An arginine on a β-strand marks this site on the target, a DUF3168 domain-containing protein from Caulobacterales. The same strands carry more arginines, several acidic residues and a set of aromatic and aliphatic side chains. Nothing here has been assayed: the structures and all effects on binding are a model's predictions.

The target sequence is MSDKPLIDALVATLKAAPAVTAIAGQRVYGAGPRLPTYPCVVVTRAEGRAVGGVGGEGIEHLLTLTCASRFGGPEEARALVAAVRAALHDARPTLVGRRLVNLRVPYADVFAGADRETTLGIVRVRAVTEAL

The starting binder, a 72-residue minibinder, is DEYFRAFRKLNKKKLKKFIEYLKENGYEKFASLIASSGSGSIGSIALQVFNEIDMKEEEKLVKILKKFLKEN

The predicted pose of the binder on its target:
Amino acid sequence: MSDKPLIDALVATLKAAPAVTAIAGQRVYGAGPRLPTYPCVVVTRAEGRAVGGVGGEGIEHLLTLTCASRFGGPEEARALVAAVRAALHDARPTLVGRRLVNLRVPYADVFAGADRETTLGIVRVRAVTEAL
Amino acid sequence: DEYFRAFRKLNKKKLKKFIEYLKENGYEKFASLIASSGSGSIGSIALQVFNEIDMKEEEKLVKILKKFLKEN
Repeated sequence: MSDKPLIDALVATLKAAPAVTAIAGQRVYGAGPRLPTYPCVVVTRAEGRAVGGVGGEGIEHLLTLTCASRFGGPEEARALVAAVRAALHDARPTLVGRRLVNLRVPYADVFAGADRETTLGIVRVRAVTEAL
Repeated sequence: DEYFRAFRKLNKKKLKKFIEYLKENGYEKFASLIASSGSGSIGSIALQVFNEIDMKEEEKLVKILKKFLKEN
């Protein structure tokens, strides 16, 4: 099952959101580069499972976006997480070849990275899509 | 989302106990992943493990962790 239409739509949504681009610019990636520049947002895990659906193939998607910052303290990562959540909460993206049934952001958090110079944020996204 | 919430309840001392609990109960992959994630915040360890497991493994690890926390 493919998550790509949803991932592409979310990346496009974030790249178009002023509050996100003010912090991360265009550094929003569906698959992370080996050597990102900071701050950035990366889709770091994406999974789907079939859900019941008469007449159409419903897929429940679980995506995890990681926000990474090297600002020196948590403020930039917190701001980026808040911007990402706000952009996705209000979004009604059109997907290529699928219908978006619902989208929600049930969890977000910010914590220190392993090397003390990096602050990480996570944003978990749940969505249901259907075939057209 | 229960994974990060449950992991957040650990501290460094309980994390060491949880690794031993996993080994004792035959969950060697989870024990190895947690032990190899190194130092750092509990959150960063949780994320490193999270990136190495799938949704089914996440659900299983959450159940094990919740049982550990209830018993310890």

That arginine is target Arg45, which meets binder Phe50, Ile53 and Glu58. Elsewhere, binder Phe4 and Leu47 cover target Tyr107, Phe111 and Ile122. Each mutant is made from, and compared with, the best design so far, called the baseline.

Asp54Met, in the binder loop between helices 4 and 5, ranks lower. The aspartate only grazes target Arg45 and Glu47, yet with methionine the binder cannot be placed reliably. Such light contacts do not explain the loss; perhaps aspartate helps shape the loop.

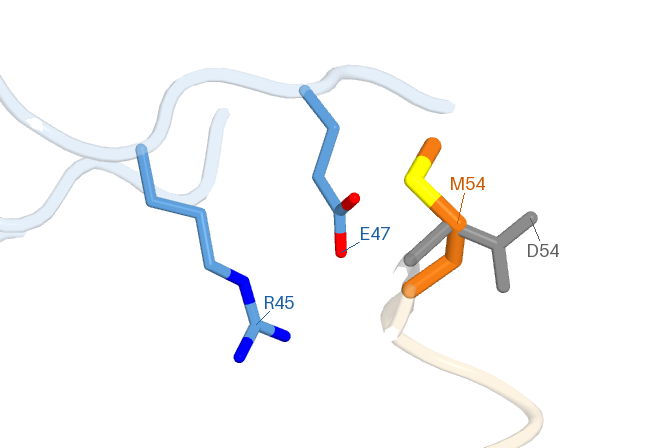
Asp54Met beside target Arg45 and Glu47, with the old side chain in gray, the new one in orange and target residues in blue. Only one of the repeated predictions is pictured each time, with dashes for its possible hydrogen bonds; the text goes by what most predictions agree on, which may be fewer bonds.

Glu59Gly, in helix 5, is a predicted loss. The salt bridge to target Arg49 disappears, and binder Met55 also stops resting against that arginine. Glycine offers no charge and may loosen the helix as well.

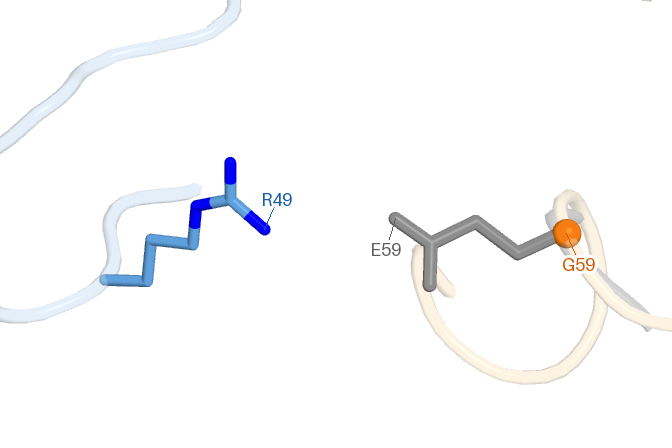
Glu59Gly with target Arg49.

With Gly43Thr, in helix 4, predicted binding is reduced. Threonine reaches target Phe111, which glycine only brushes, and binder Phe4 also meets that ring. However, binder Ser41 loses its hydrogen bond to the backbone of target Ala112, while binder Ser44 and Arg5 leave target Gly113 and Tyr107, respectively. The added bulk seems to shift the neighbouring contacts apart.

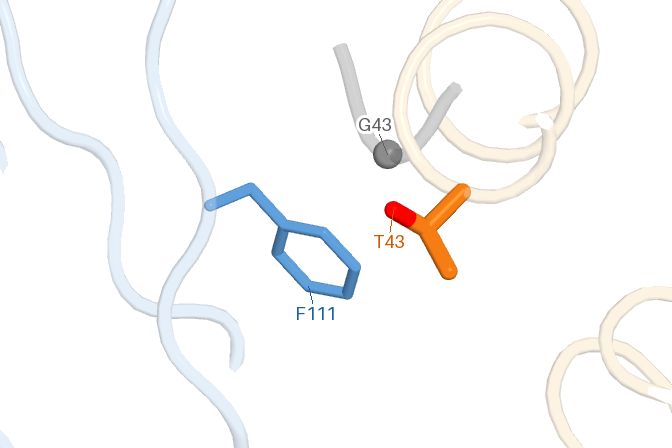
Gly43Thr next to target Phe111.

Leu47Arg, a turn further along helix 4, ranks far lower. Leucine lies against target Phe111 and Ile122, whereas the arginine mutant has no dependable binding mode. The likely cause is a charge forced onto a hydrophobic patch.

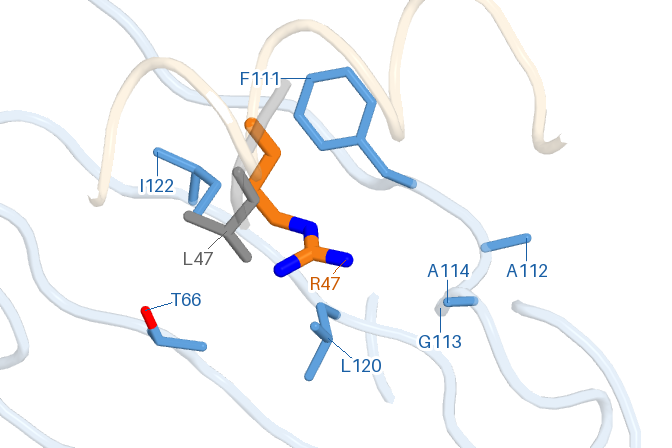
Leu47Arg among target Thr66, Phe111, Leu120 and Ile122.

Ser39Pro/Ser44Tyr brings a predicted gain and becomes the baseline. On helix 4, Ser44 touches only target Gly113, but tyrosine extends over Ala114 and Leu120 too. In the preceding loop, proline gives up Ser39's marginal contact with target Ala114. The ring's wider coverage is a plausible explanation, although neither mutation is tested alone.

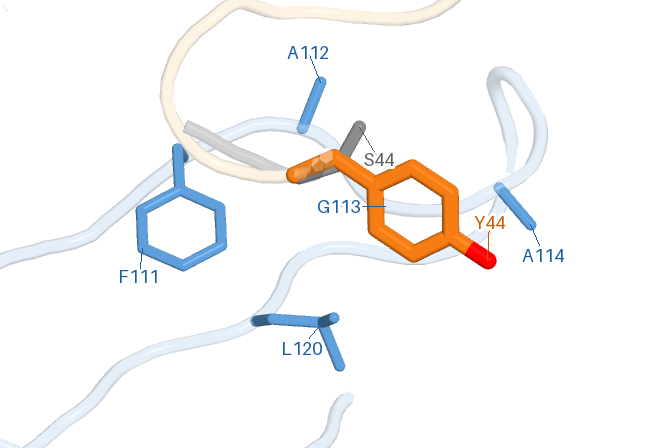
Ser44Tyr with target Phe111, Gly113, Ala114 and Leu120.

Phe4Arg/Met55Asp is expected to hurt badly. In the baseline, Phe4 on helix 1 sits against target Tyr107, Ile122 and Arg124. Met55 on helix 5 lies along target Glu47, Arg49 and Leu62, with a backbone hydrogen bond to Glu47. Once both hydrophobic residues are charged, no convincing complex forms in the model, and either mutation could be responsible.

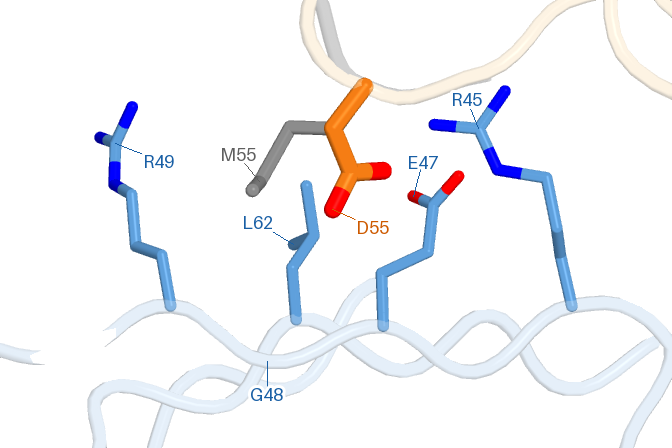
Met55Asp, overlaid on the earlier design's pose, near target Glu47, Arg49 and Leu62.

Arg5Ser, in helix 1, leaves predicted binding essentially unchanged and is not kept. Arginine hydrogen-bonds to the backbone of target Pro106 and leans on Tyr107, while serine scarcely reaches Tyr107. Those arginine contacts apparently contribute little.

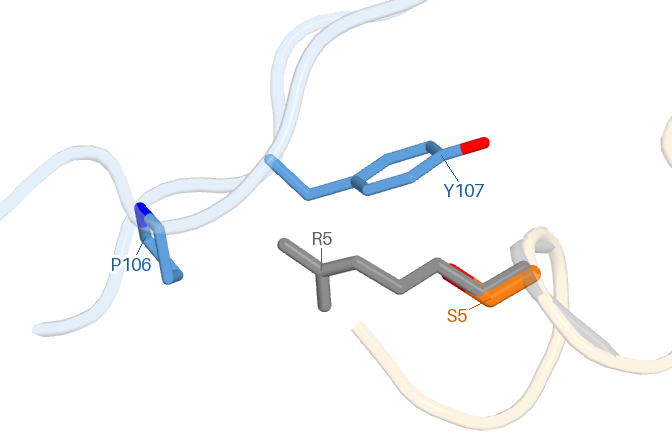
Arg5Ser beside target Pro106 and Tyr107.

Ile53Glu, in the loop after helix 4, gives a large predicted loss. Isoleucine makes a backbone hydrogen bond to target Arg45, and the mutant's placement becomes uncertain. Glutamate could in principle make the same bond, so the contact does not account for this. The hydrophobic side chain may support the binder's own structure.

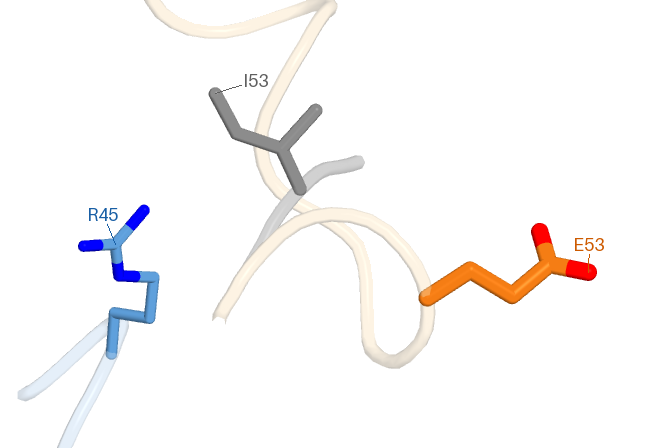
Ile53Glu, superposed on the earlier design's pose, with target Arg45.

Arg5Val ranks level with the baseline, so arginine stays. Valine keeps contact with target Tyr107 but lacks the hydrogen bond to Pro106, and binder Arg8 now touches target Asp109. As with serine, the position looks tolerant.

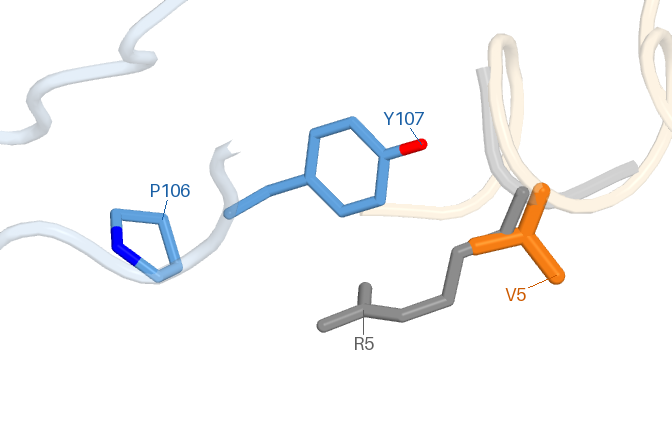
Arg5Val with target Pro106 and Tyr107.

For Leu47Phe/Ile53Val the predicted effect is neutral, and neither mutation is carried forward. Phenylalanine retains target Phe111 and Ile122 and adds Thr66 and Leu120, while binder Tyr44 also reaches Phe111. Valine preserves the backbone bond to target Arg45. Both positions seem to accept another hydrophobic residue, though opposing effects could be cancelling.

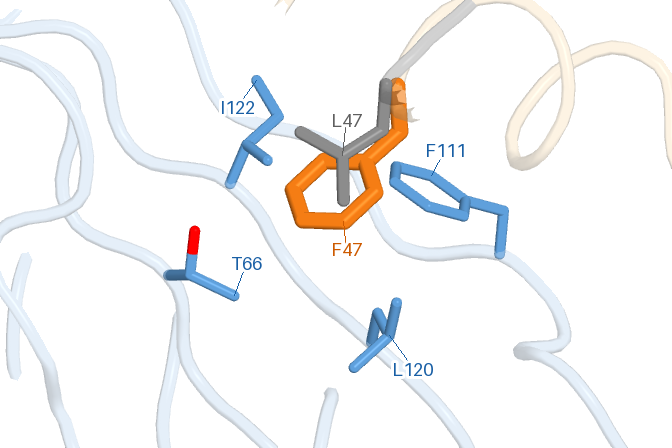
Leu47Phe among target Thr66, Phe111, Leu120 and Ile122.

Gly43Val reduces predicted binding. Like threonine, valine gains contact with target Phe111 while the hydrogen bond from binder Ser41 to target Ala112 is lost. A polar and a nonpolar residue thus behave alike, which suggests that the trouble is their size or β-branched shape.

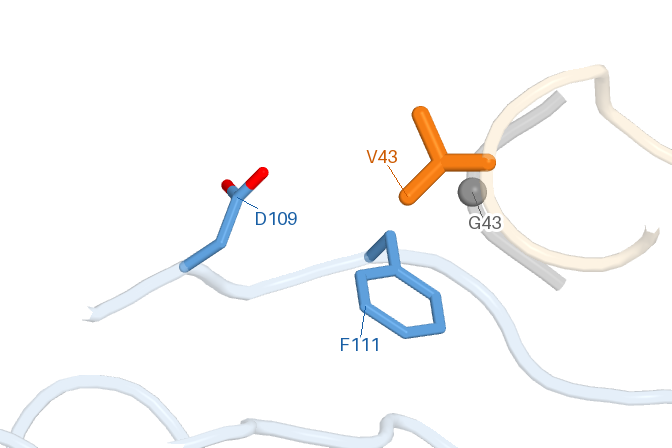
Gly43Val near target Asp109 and Phe111.

Glu58Gln, in helix 5, ranks far below the baseline. Glutamate forms salt bridges with target Arg45 and Arg124, despite lying near the like-charged Glu47. With glutamine the model finds no trustworthy arrangement. Since the two side chains are nearly the same size, the negative charge is probably what matters.

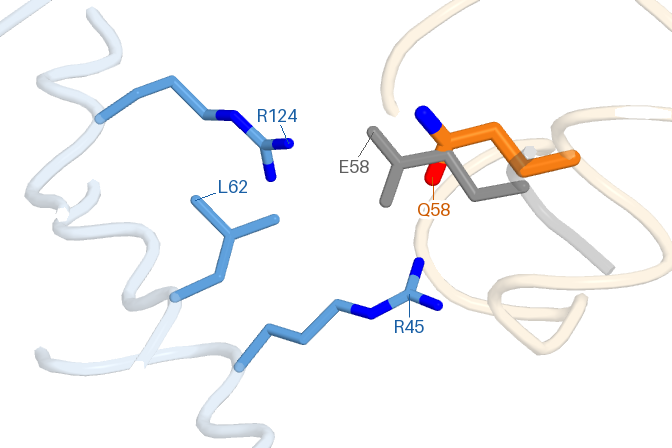
Glu58Gln with target Arg45, Leu62 and Arg124.

The predicted effect of Phe50Tyr, in helix 4, is negative. Either ring lies against target Arg45, Thr64 and Arg124, with the backbone bonded to Arg45, and the hydroxyl adds hydrogen bonds to Thr64 and Arg124. The contacts alone do not explain a loss. Possibly the new bonds fail to repay the cost of taking the hydroxyl out of water.

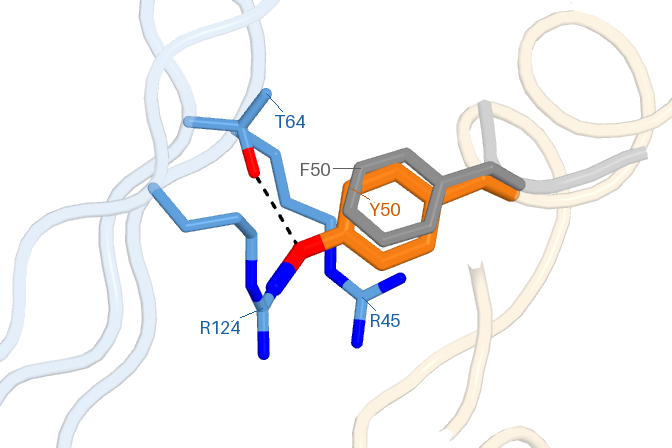
Phe50Tyr beside target Arg45, Thr64 and Arg124.

Ile53Lys sharply reduces predicted binding. Where isoleucine holds its backbone against target Arg45, the lysine mutant has no well-defined docking. Both charges now fare poorly here, pointing to a need for hydrophobic character more than to simple repulsion from the arginine.

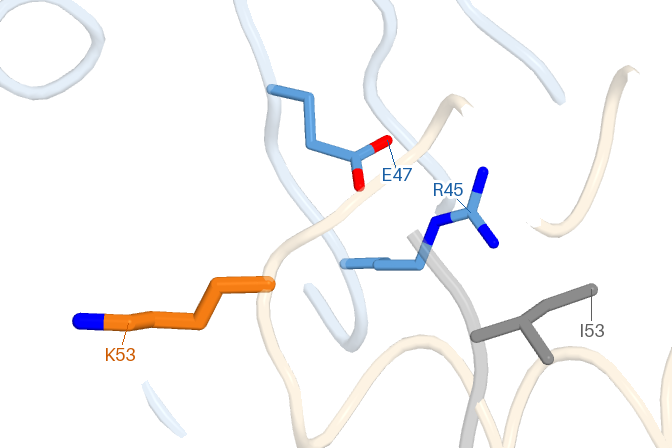
Ile53Lys, laid onto the earlier design's pose, near target Arg45 and Glu47.

Phe50Glu ranks higher and is adopted as the baseline. It trades the ring's packing and the backbone bond to target Arg45 for salt bridges with Arg45 and Arg124 and a hydrogen bond to Thr64. Binder Tyr44 also picks up target Phe111. A carboxylate appears to suit this arginine pair better than either neutral ring does.

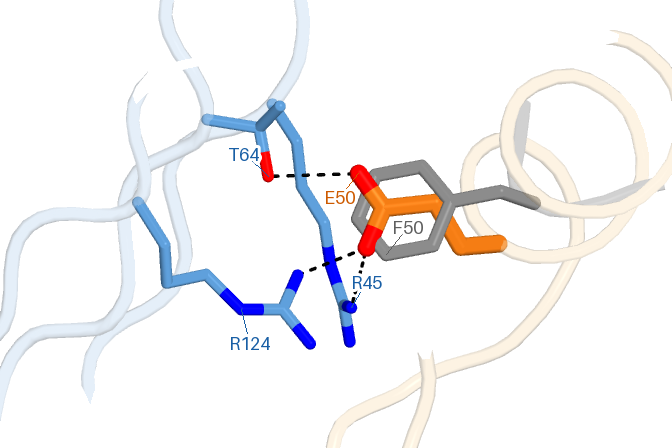
Phe50Glu with target Arg45, Thr64 and Arg124.

Glu50Met is a predicted loss, so glutamate remains. Methionine rests against target Arg45 and Thr64 but makes neither the salt bridges nor the hydrogen bond. This supports the idea that glutamate's advantage comes from its charged group, since another flexible side chain does not match it.

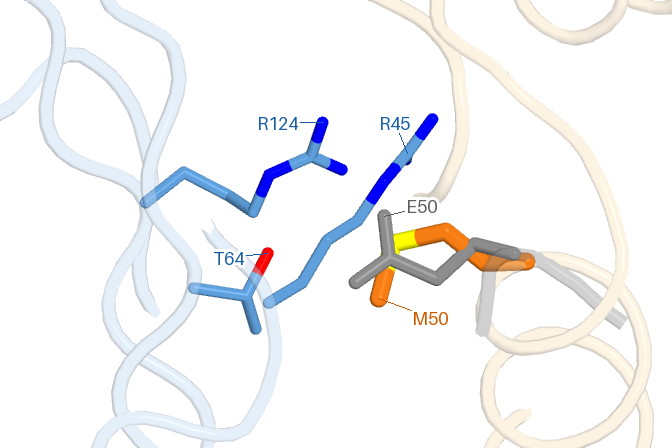
Glu50Met next to target Arg45, Thr64 and Arg124.

With Asn51Trp, in helix 4, predicted binding is improved, and the mutation joins the baseline. Asparagine skims target Thr44 and Arg45, and tryptophan does no more than skim Thr44. Meanwhile binder Glu50 settles against target Thr64, and binder Asp1 leaves target Tyr107. These small shifts give no clear explanation, and the effect may be indirect.

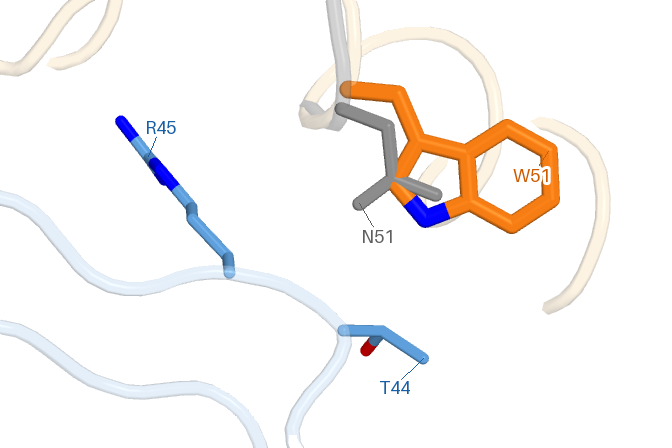
Asn51Trp near target Thr44 and Arg45.

Arg5Glu/Met55Asp has a strongly negative predicted effect. Glu5 hardly reaches target Tyr107, on which arginine rests. Asp55 keeps the backbone bond to target Glu47 and gains a salt bridge with Arg49, but it loses methionine's packing and puts a negative charge beside Glu47. Among other rearrangements, binder Asp1 loses its salt bridge to target Arg126, and binder Tyr44 leaves target Ala114. Met55Asp is the likelier culprit, given its presence in an earlier large loss and the tolerance of position 5, but it is never isolated.

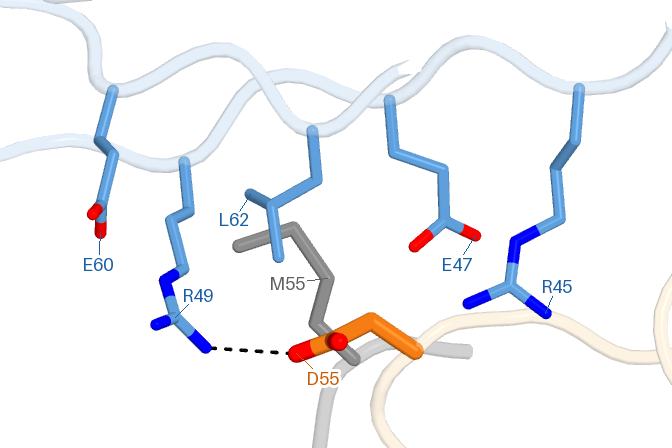
Met55Asp among target Arg45, Glu47, Arg49, Glu60 and Leu62.

The best design overall carries Ser39Pro/Ser44Tyr/Phe50Glu/Asn51Trp. It ranks far higher than the start, and its interface is predicted with confidence.

Its sequence is DEYFRAFRKLNKKKLKKFIEYLKENGYEKFASLIASSGPGSIGYIALQVEWEIDMKEEEKLVKILKKFLKEN

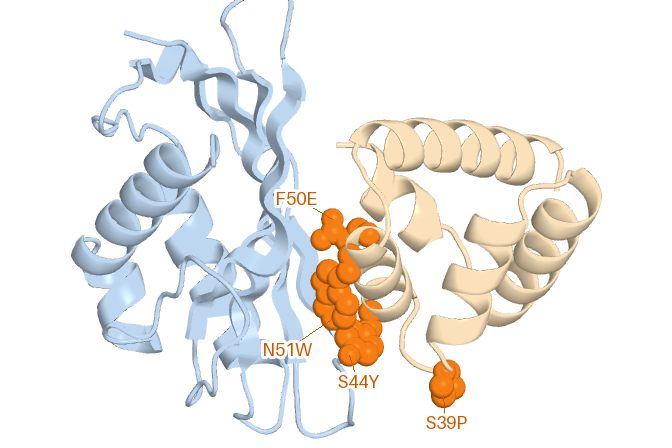
The whole final complex, with the target in pale blue, the binder in pale orange and side chains that differ from the start as orange spheres.

The predictions favor a binder that answers the target's arginines with carboxylates: Glu50 and Glu58 facing target Arg45 and Arg124, and Glu59 facing target Arg49. Over target Phe111 and Ile122 they favor a hydrophobic residue at binder position 47, with glycine at 43 leaving Ser41 free to bond to the target backbone. Binder Phe4, Tyr44 and Met55 supply further packing, although the evidence for each comes from paired mutations, as it does for Pro39. Trp51, a hydrophobic residue at 53 and Asp54 are also preferred, for reasons the contacts leave open, while position 5 accepts serine or valine.

The changes to avoid, on these predictions, are charge at binder positions 47 and 53 and probably at 4 and 55, β-branched residues at 43, and loss of the acids at 50, 58 and 59. Extra contacts alone do not reliably raise the ranking, so the better guide is whether each side chain's charge and shape match the patch of target it faces.